Q: The target is a PD(D/E)XK endonuclease domain-containing protein from Bacteroidota: MDALIKAARKSSQESGTGSEFLVLSNLYRLGINAFISFGNTKQIDIIIQARNGMALTVDVKSVRDYSSIPVTNVRAKENHFLVVVVYNRRFADLKSLPDFYIIPSIKIDEIQEIYKAEKRLLKGKLSNFKDQWHFLAC

The starting minibinder is: DLVKELFRLEERINDALDDGEDASELLAEFEKKFKRFKKMAKRLRREFKKAMKKAGGKLPVSLKRMKQDLTFLKNYGEEAAQFMEEVAAAQ

Structure prediction before any mutation:
Amino acid sequence: MDALIKAARKSSQESGTGSEFLVLSNLYRLGINAFISFGNTKQIDIIIQARNGMALTVDVKSVRDYSSIPVTNVRAKENHFLVVVVYNRRFADLKSLPDFYIIPSIKIDEIQEIYKAEKRLLKGKLSNFKDQWHFLAC
Amino acid sequence: DLVKELFRLEERINDALDDGEDASELLAEFEKKFKRFKKMAKRLRREFKKAMKKAGGKLPVSLKRMKQDLTFLKNYGEEAAQFMEEVAAAQ
Repeated sequence: MDALIKAARKSSQESGTGSEFLVLSNLYRLGINAFISFGNTKQIDIIIQARNGMALTVDVKSVRDYSSIPVTNVRAKENHFLVVVVYNRRFADLKSLPDFYIIPSIKIDEIQEIYKAEKRLLKGKLSNFKDQWHFLAC
Repeated sequence: DLVKELFRLEERINDALDDGEDASELLAEFEKKFKRFKKMAKRLRREFKKAMKKAGGKLPVSLKRMKQDLTFLKNYGEEAAQFMEEVAAAQ
């Protein structure tokens, strides 16, 4: 394995940043006007400029493989979305496509699982949100 | 906490597989803890059933948290079992 590729996988923060750019790239290919939010605003990674003049906000979460996604701090808000990027153990395989799930934040309460004080999305609850890019194409 | 330990082991196993390293020892540790997880989940289900009988079959507010926990443990247990199968196949 290339040592440079291994170094690039050292933290979840670095894989999260890469996933944000991958999502942005997909949005551009779909003709959706968007940009990375470089502010320190929590849970807003991408801002989409909707045709009606309103902004959509996106929080990007990445899962390399087999992991549930913590959502304890996610707040349901109109025009706010969670995009989950699942790499299925092929994170370093640049010819593979991850799975993308486009989840309106107002739907998270319907699909989340709660354990003690922690809220998580289990992979089995995401199927209806797979490839739902049209949620972001207003 | 046993669920938290399983989450950490999943992360370590995924990191090992990403690096092309052997995950057999980590998987064995996961399987051992998963057996304990299943016993814990079964015990909590029995305790919940007994508490529901004492409450007359109507879900009291005091048990809402336990019901949520049990729902998670059931659903997570199914996904964790699939995870072990997939890791074993990759070895």

Where do they meet?

A: Binder helices 1 and 3 lie against target strands carrying E113, I114, Y115, R120 and L122, and loops carrying R64 to S67 and R89. All complexes here are modelled, so the binding outcomes are predictions, not measurements.

Q: Binder L44, in helix 2, has no steady target contact, while E79, in helix 3, packs against target L122 and K123 and hydrogen-bonds to the backbone there. What do L44E and E79A do?

A: Predicted affinity rises sharply, making this variant the reference. A79 rests on target S67, E44 makes no steady contact, and binder E10 now engages target Y66 and S67. A smaller residue at 79 may let the helices settle closer, though neither swap is tested alone.

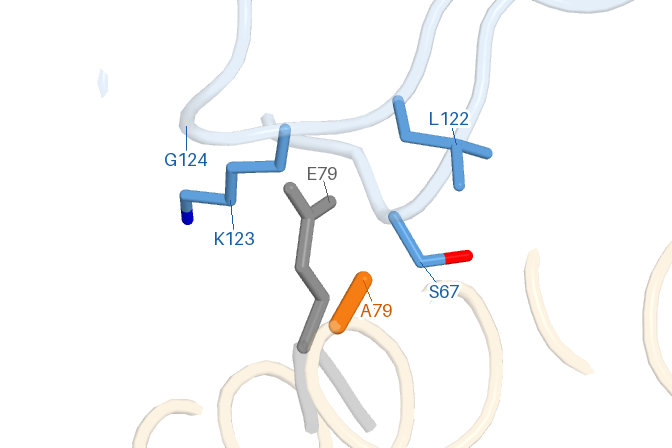
E79A beside target S67, L122, K123 and G124, with the old side chain gray, the new one orange and target residues blue. Each close-up shows one of several predicted models, with close polar atoms joined by dashes; only those that persist from model to model count as bonds in the text.

Q: In binder helix 3, L70 lacks a steady contact and A80 grazes target S67. What about L70V with A80L?

A: The pair is predicted to improve binding and joins the reference. V70 and L80 contact the target no more than their predecessors, so the contacts leave the gain unexplained.

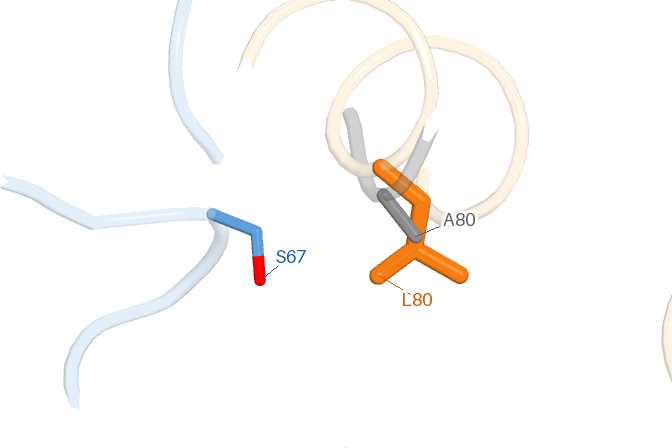
A80L near target S67.

Q: Binder F7, in helix 1, lies against target E118 and R120, and F72, in helix 3, covers target E113 to Y115, R120 and L122. How do F7S and F72V fare?

A: The modelled interface deteriorates. S7 hydrogen-bonds to target R120, but V72 reaches only E113 and I114. Valine probably covers too little of this broad patch.

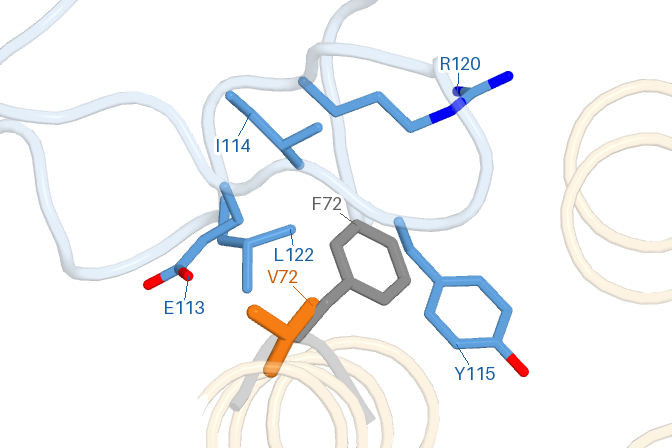
F72V with target E113, I114, Y115, R120 and L122.

Q: And replacing those same rings through F7E and F72V?

A: That is predicted to impair binding severely, with no reliable placement on the target. Only position 7 differs from the previous variant, so glutamate suits it less than serine here, perhaps because target E118 repels it.

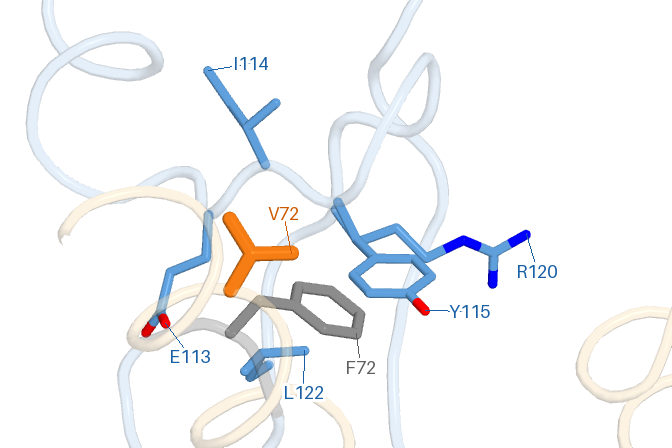
F72V laid onto the earlier design's pose, by target Y115, R120 and L122.

Q: Binder D1, at the N-terminus, forms a salt bridge with target K116. D69, in helix 3, touches target Y115 and hydrogen-bonds to the K116 backbone. What follows from D1Q and D69I?

A: The variant ranks lower. I69 still meets target Y115, but its side chain cannot hydrogen-bond, and Q1 merely brushes K116. Losing these polar links is the likely cost.

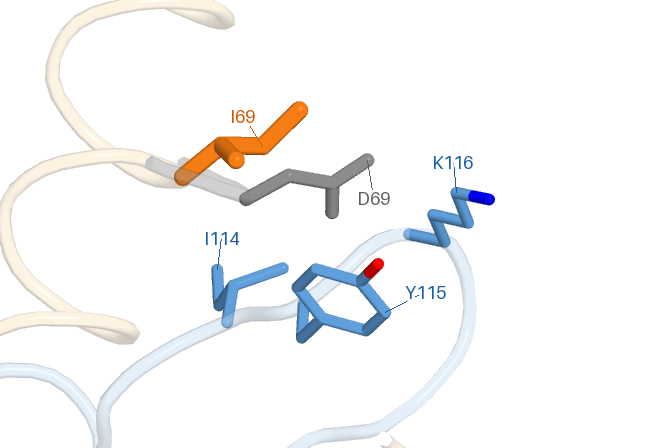
D69I beside target I114, Y115 and K116.

Q: Suppose D1A is paired with Q68F, where the helix 3 glutamine leans on target I114?

A: Predicted affinity falls steeply, and the complex has no dependable pose. Alanine cannot keep the salt bridge, and a rigid ring may fit poorly at 68.

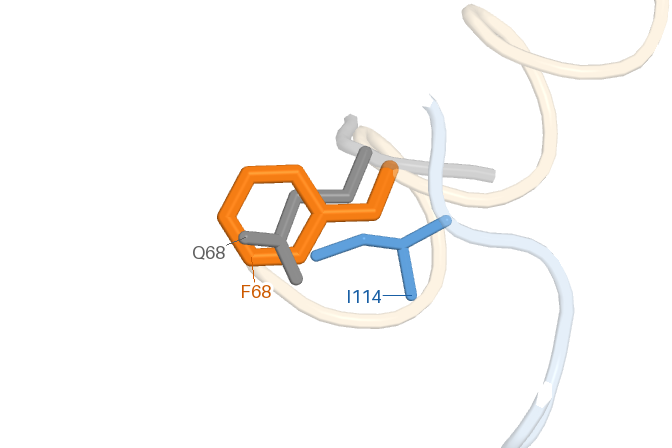
Q68F next to target I114.

Q: What about Q68I with F83L, whose helix 3 ring sits against target D65 and Y66?

A: This ranks far lower, with the docking uncertain. Both hydrophobic replacements at 68 accompany large losses, hinting that flexible, polar glutamine fits better, though their partner swaps could be responsible.

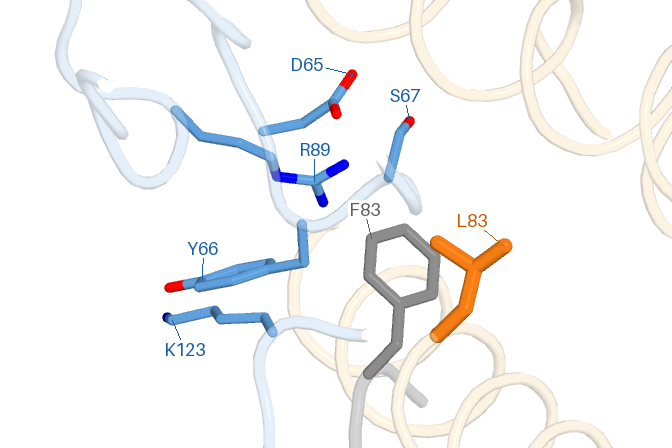
F83L among target D65, Y66, S67, R89 and K123.

Q: Neither binder F34, in helix 2, nor L59, in a loop, steadily touches the target. What do F34Y and L59K bring?

A: They are predicted to boost binding, and the reference takes both. Neither new residue makes steady contact, but binder N14 and D18 gain contact with target R89, while F7 leaves target R120. The effect is presumably indirect, through the binder's fold or seating.

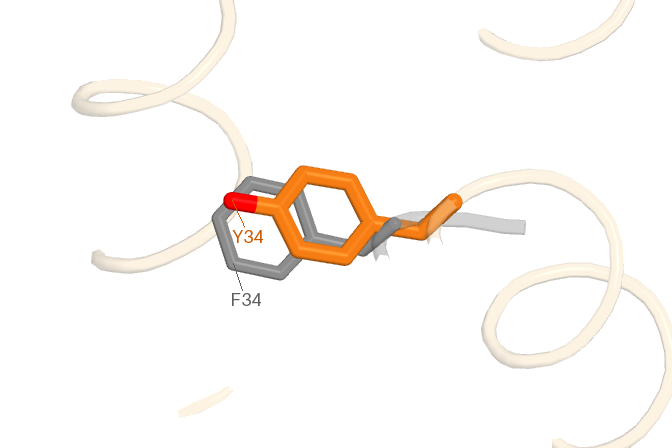
F34Y, with no target residue close enough to draw.

Q: Binder F7 now rests on target P70, and F72 on target Y115, R120 and L122. What happens with F7E and F72A?

A: Predicted affinity drops greatly, and no convincing pose emerges. Alanine probably leaves the patch under F72 bare, while glutamate puts charge against a nonpolar proline.

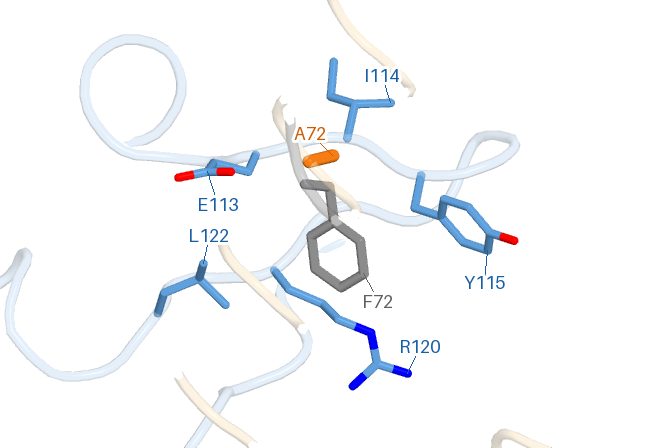
F72A laid onto the earlier design's pose, by target Y115, R120 and L122.

Q: And F72E alongside K50R, at a helix 2 position with no steady target contact?

A: The variant ranks much lower and cannot be placed reliably. K50R is conservative, so suspicion falls on F72E. Even with target R120 nearby, a carboxylate seems a poor substitute for the ring.

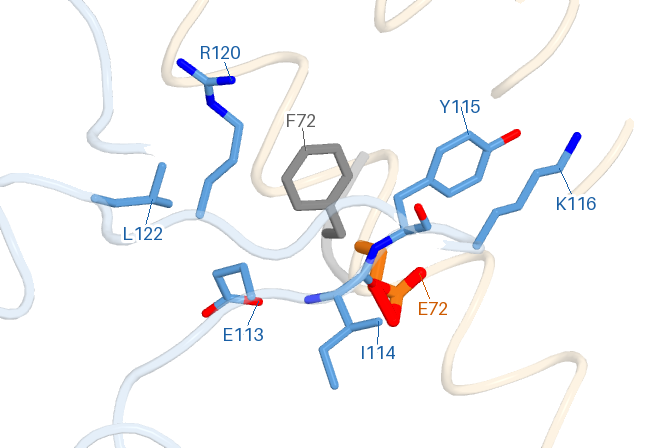
F72E near target E113, Y115, R120 and L122.

Q: In helix 1, binder N14 touches target D65 and hydrogen-bonds to target R89, which A90 in binder helix 3 skims. How do N14W and A90D compare?

A: They are predicted to diminish binding. D90 gains a salt bridge to target R89, but W14 packs there without the hydrogen bond, and binder L17 and D18 lose hold of that arginine. The bulky ring may displace its neighbours.

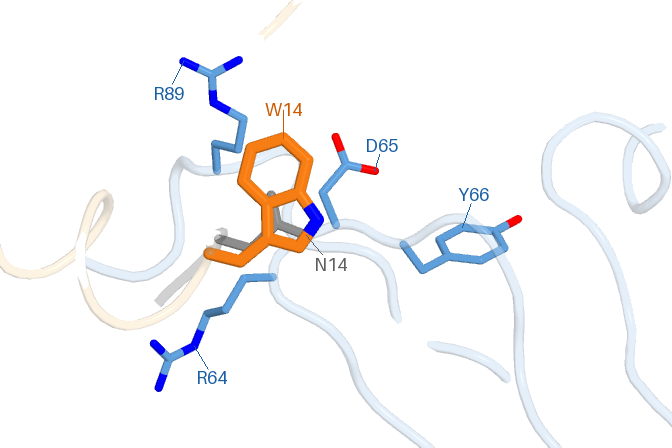
N14W with target R64, D65, Y66 and R89.

Q: Binder E10, in helix 1, packs against target Y66 and hydrogen-bonds to S67. What if E10D comes with F72K, at the ring over target Y115?

A: Predicted affinity plunges, leaving no trustworthy pose. Aspartate may be too short to reach target S67, and lysine brings positive charge near target R120. Either could suffice.

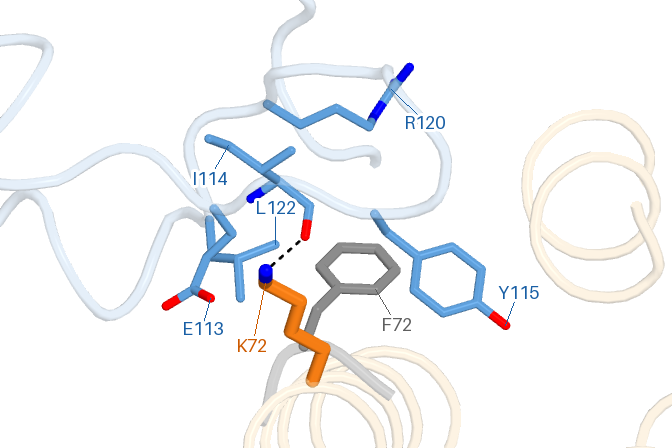
F72K near target E113, Y115, R120 and L122.

Q: Binder K4, in helix 1, forms a salt bridge with target E118, and A79 now only grazes target S67. What of K4L and A79G?

A: The modelled interface deteriorates markedly. L4 has no steady contact, G79 just brushes target S67 and K123, and binder N14 and D18 slip off target R89. The lost charge pair and glycine's tendency to loosen helices may both matter.

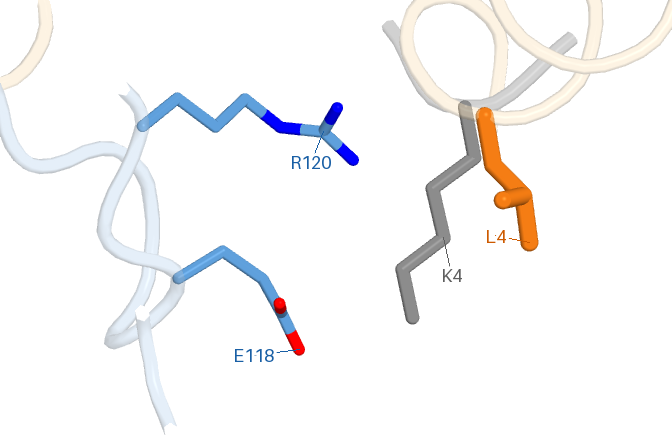
K4L beside target E118 and R120.

Q: In helix 1, binder D18 pairs with target R64 and touches R89. In helix 3, E86 sits near the like charge of target D65. What do D18E and E86L do?

A: They are predicted to impair binding substantially. E18 keeps the salt bridge and reaches the backbone of target F91 and A92, while L86 meets target R89. However, binder N14 loses target D65 and L17 loses R89, so the longer acid may shift helix 1.

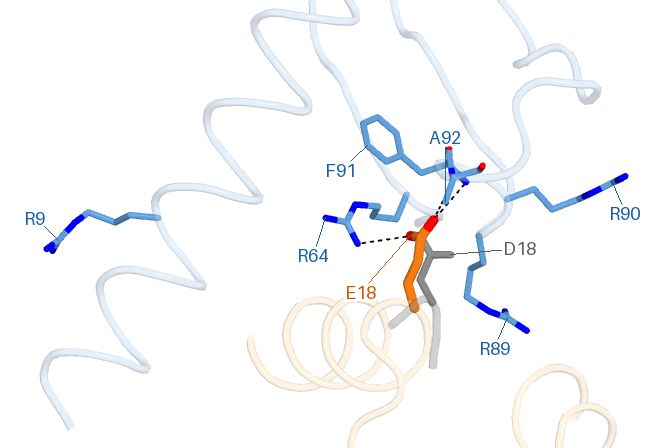
D18E among target R9, R64, R89 and F91.

Q: Binder D15, in helix 1, hardly contacts target R64, while N75, in helix 3, hydrogen-bonds to target E113. How about D15E with N75L?

A: Predicted affinity falls. E15 has no steady contact, and L75 lies against target E113 and L122. The added packing apparently does not repay the lost hydrogen bond.

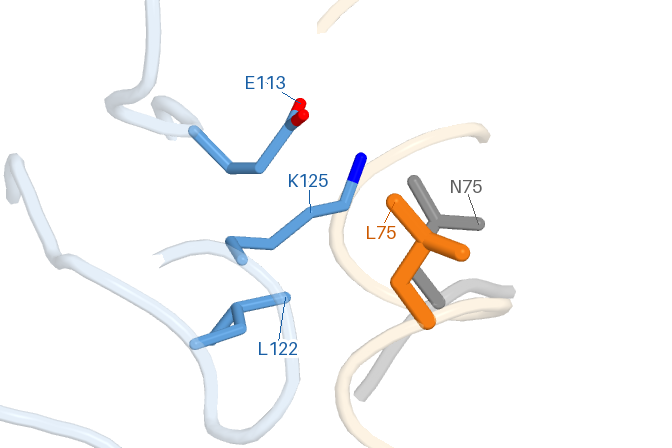
N75L with target E113, L122 and K125.

Q: What about F7L and N14E, changing the binder's contacts with target P70 and with D65 and R89?

A: This variant ranks far lower. L7 moves to target R120, and E14 forms a salt bridge with target R89 but sits close to the acidic D65. Repulsion there plausibly offsets the new pairing.

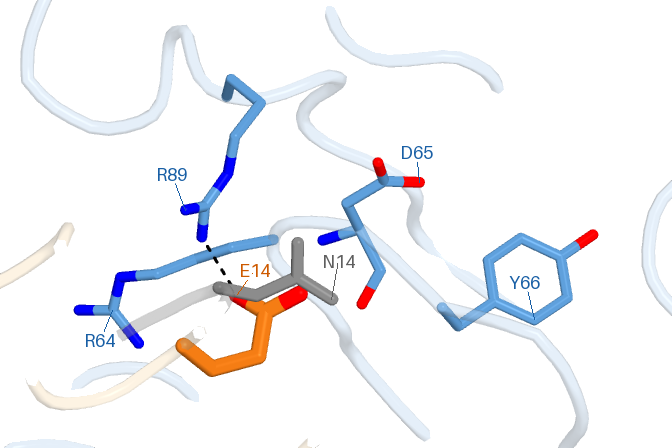
N14E among target R64, D65, Y66 and R89.

Q: Which design comes out best?

A: The reference carrying F34Y, L44E, L59K, L70V, E79A and A80L ranks far above the start, with a confidently modelled interface in which binder E44 now hydrogen-bonds to target Y115. Its sequence is: DLVKELFRLEERINDALDDGEDASELLAEFEKKYKRFKKMAKRERREFKKAMKKAGGKKPVSLKRMKQDVTFLKNYGEALAQFMEEVAAAQ

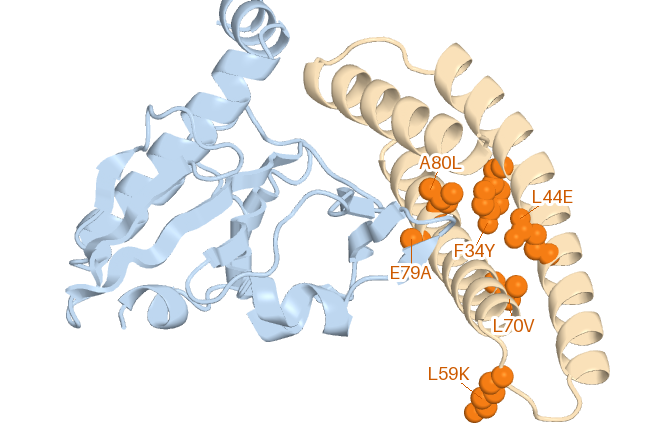
The final complex, with the target pale blue, the binder pale orange and side chains that differ from the start as orange spheres.

Q: What does this target want from a binder?

A: The predictions favor a large aromatic at binder position 72, over target Y115, R120 and L122, with phenylalanine also kept at 7 and 83 and alanine at 79. Around these they favor well-matched polar residues: binder K4 for target E118, E10 for S67, N14 between D65 and R89, D18 and D19 for R64, Q68 for I114, D69 for the K116 backbone and N75 for E113.

They disfavor small or charged residues at 72, acids at 7 or 14, and hydrophobic replacements for those polar contacts. Because the swaps come in pairs, these preferences are inferences, with the strongest support at 72.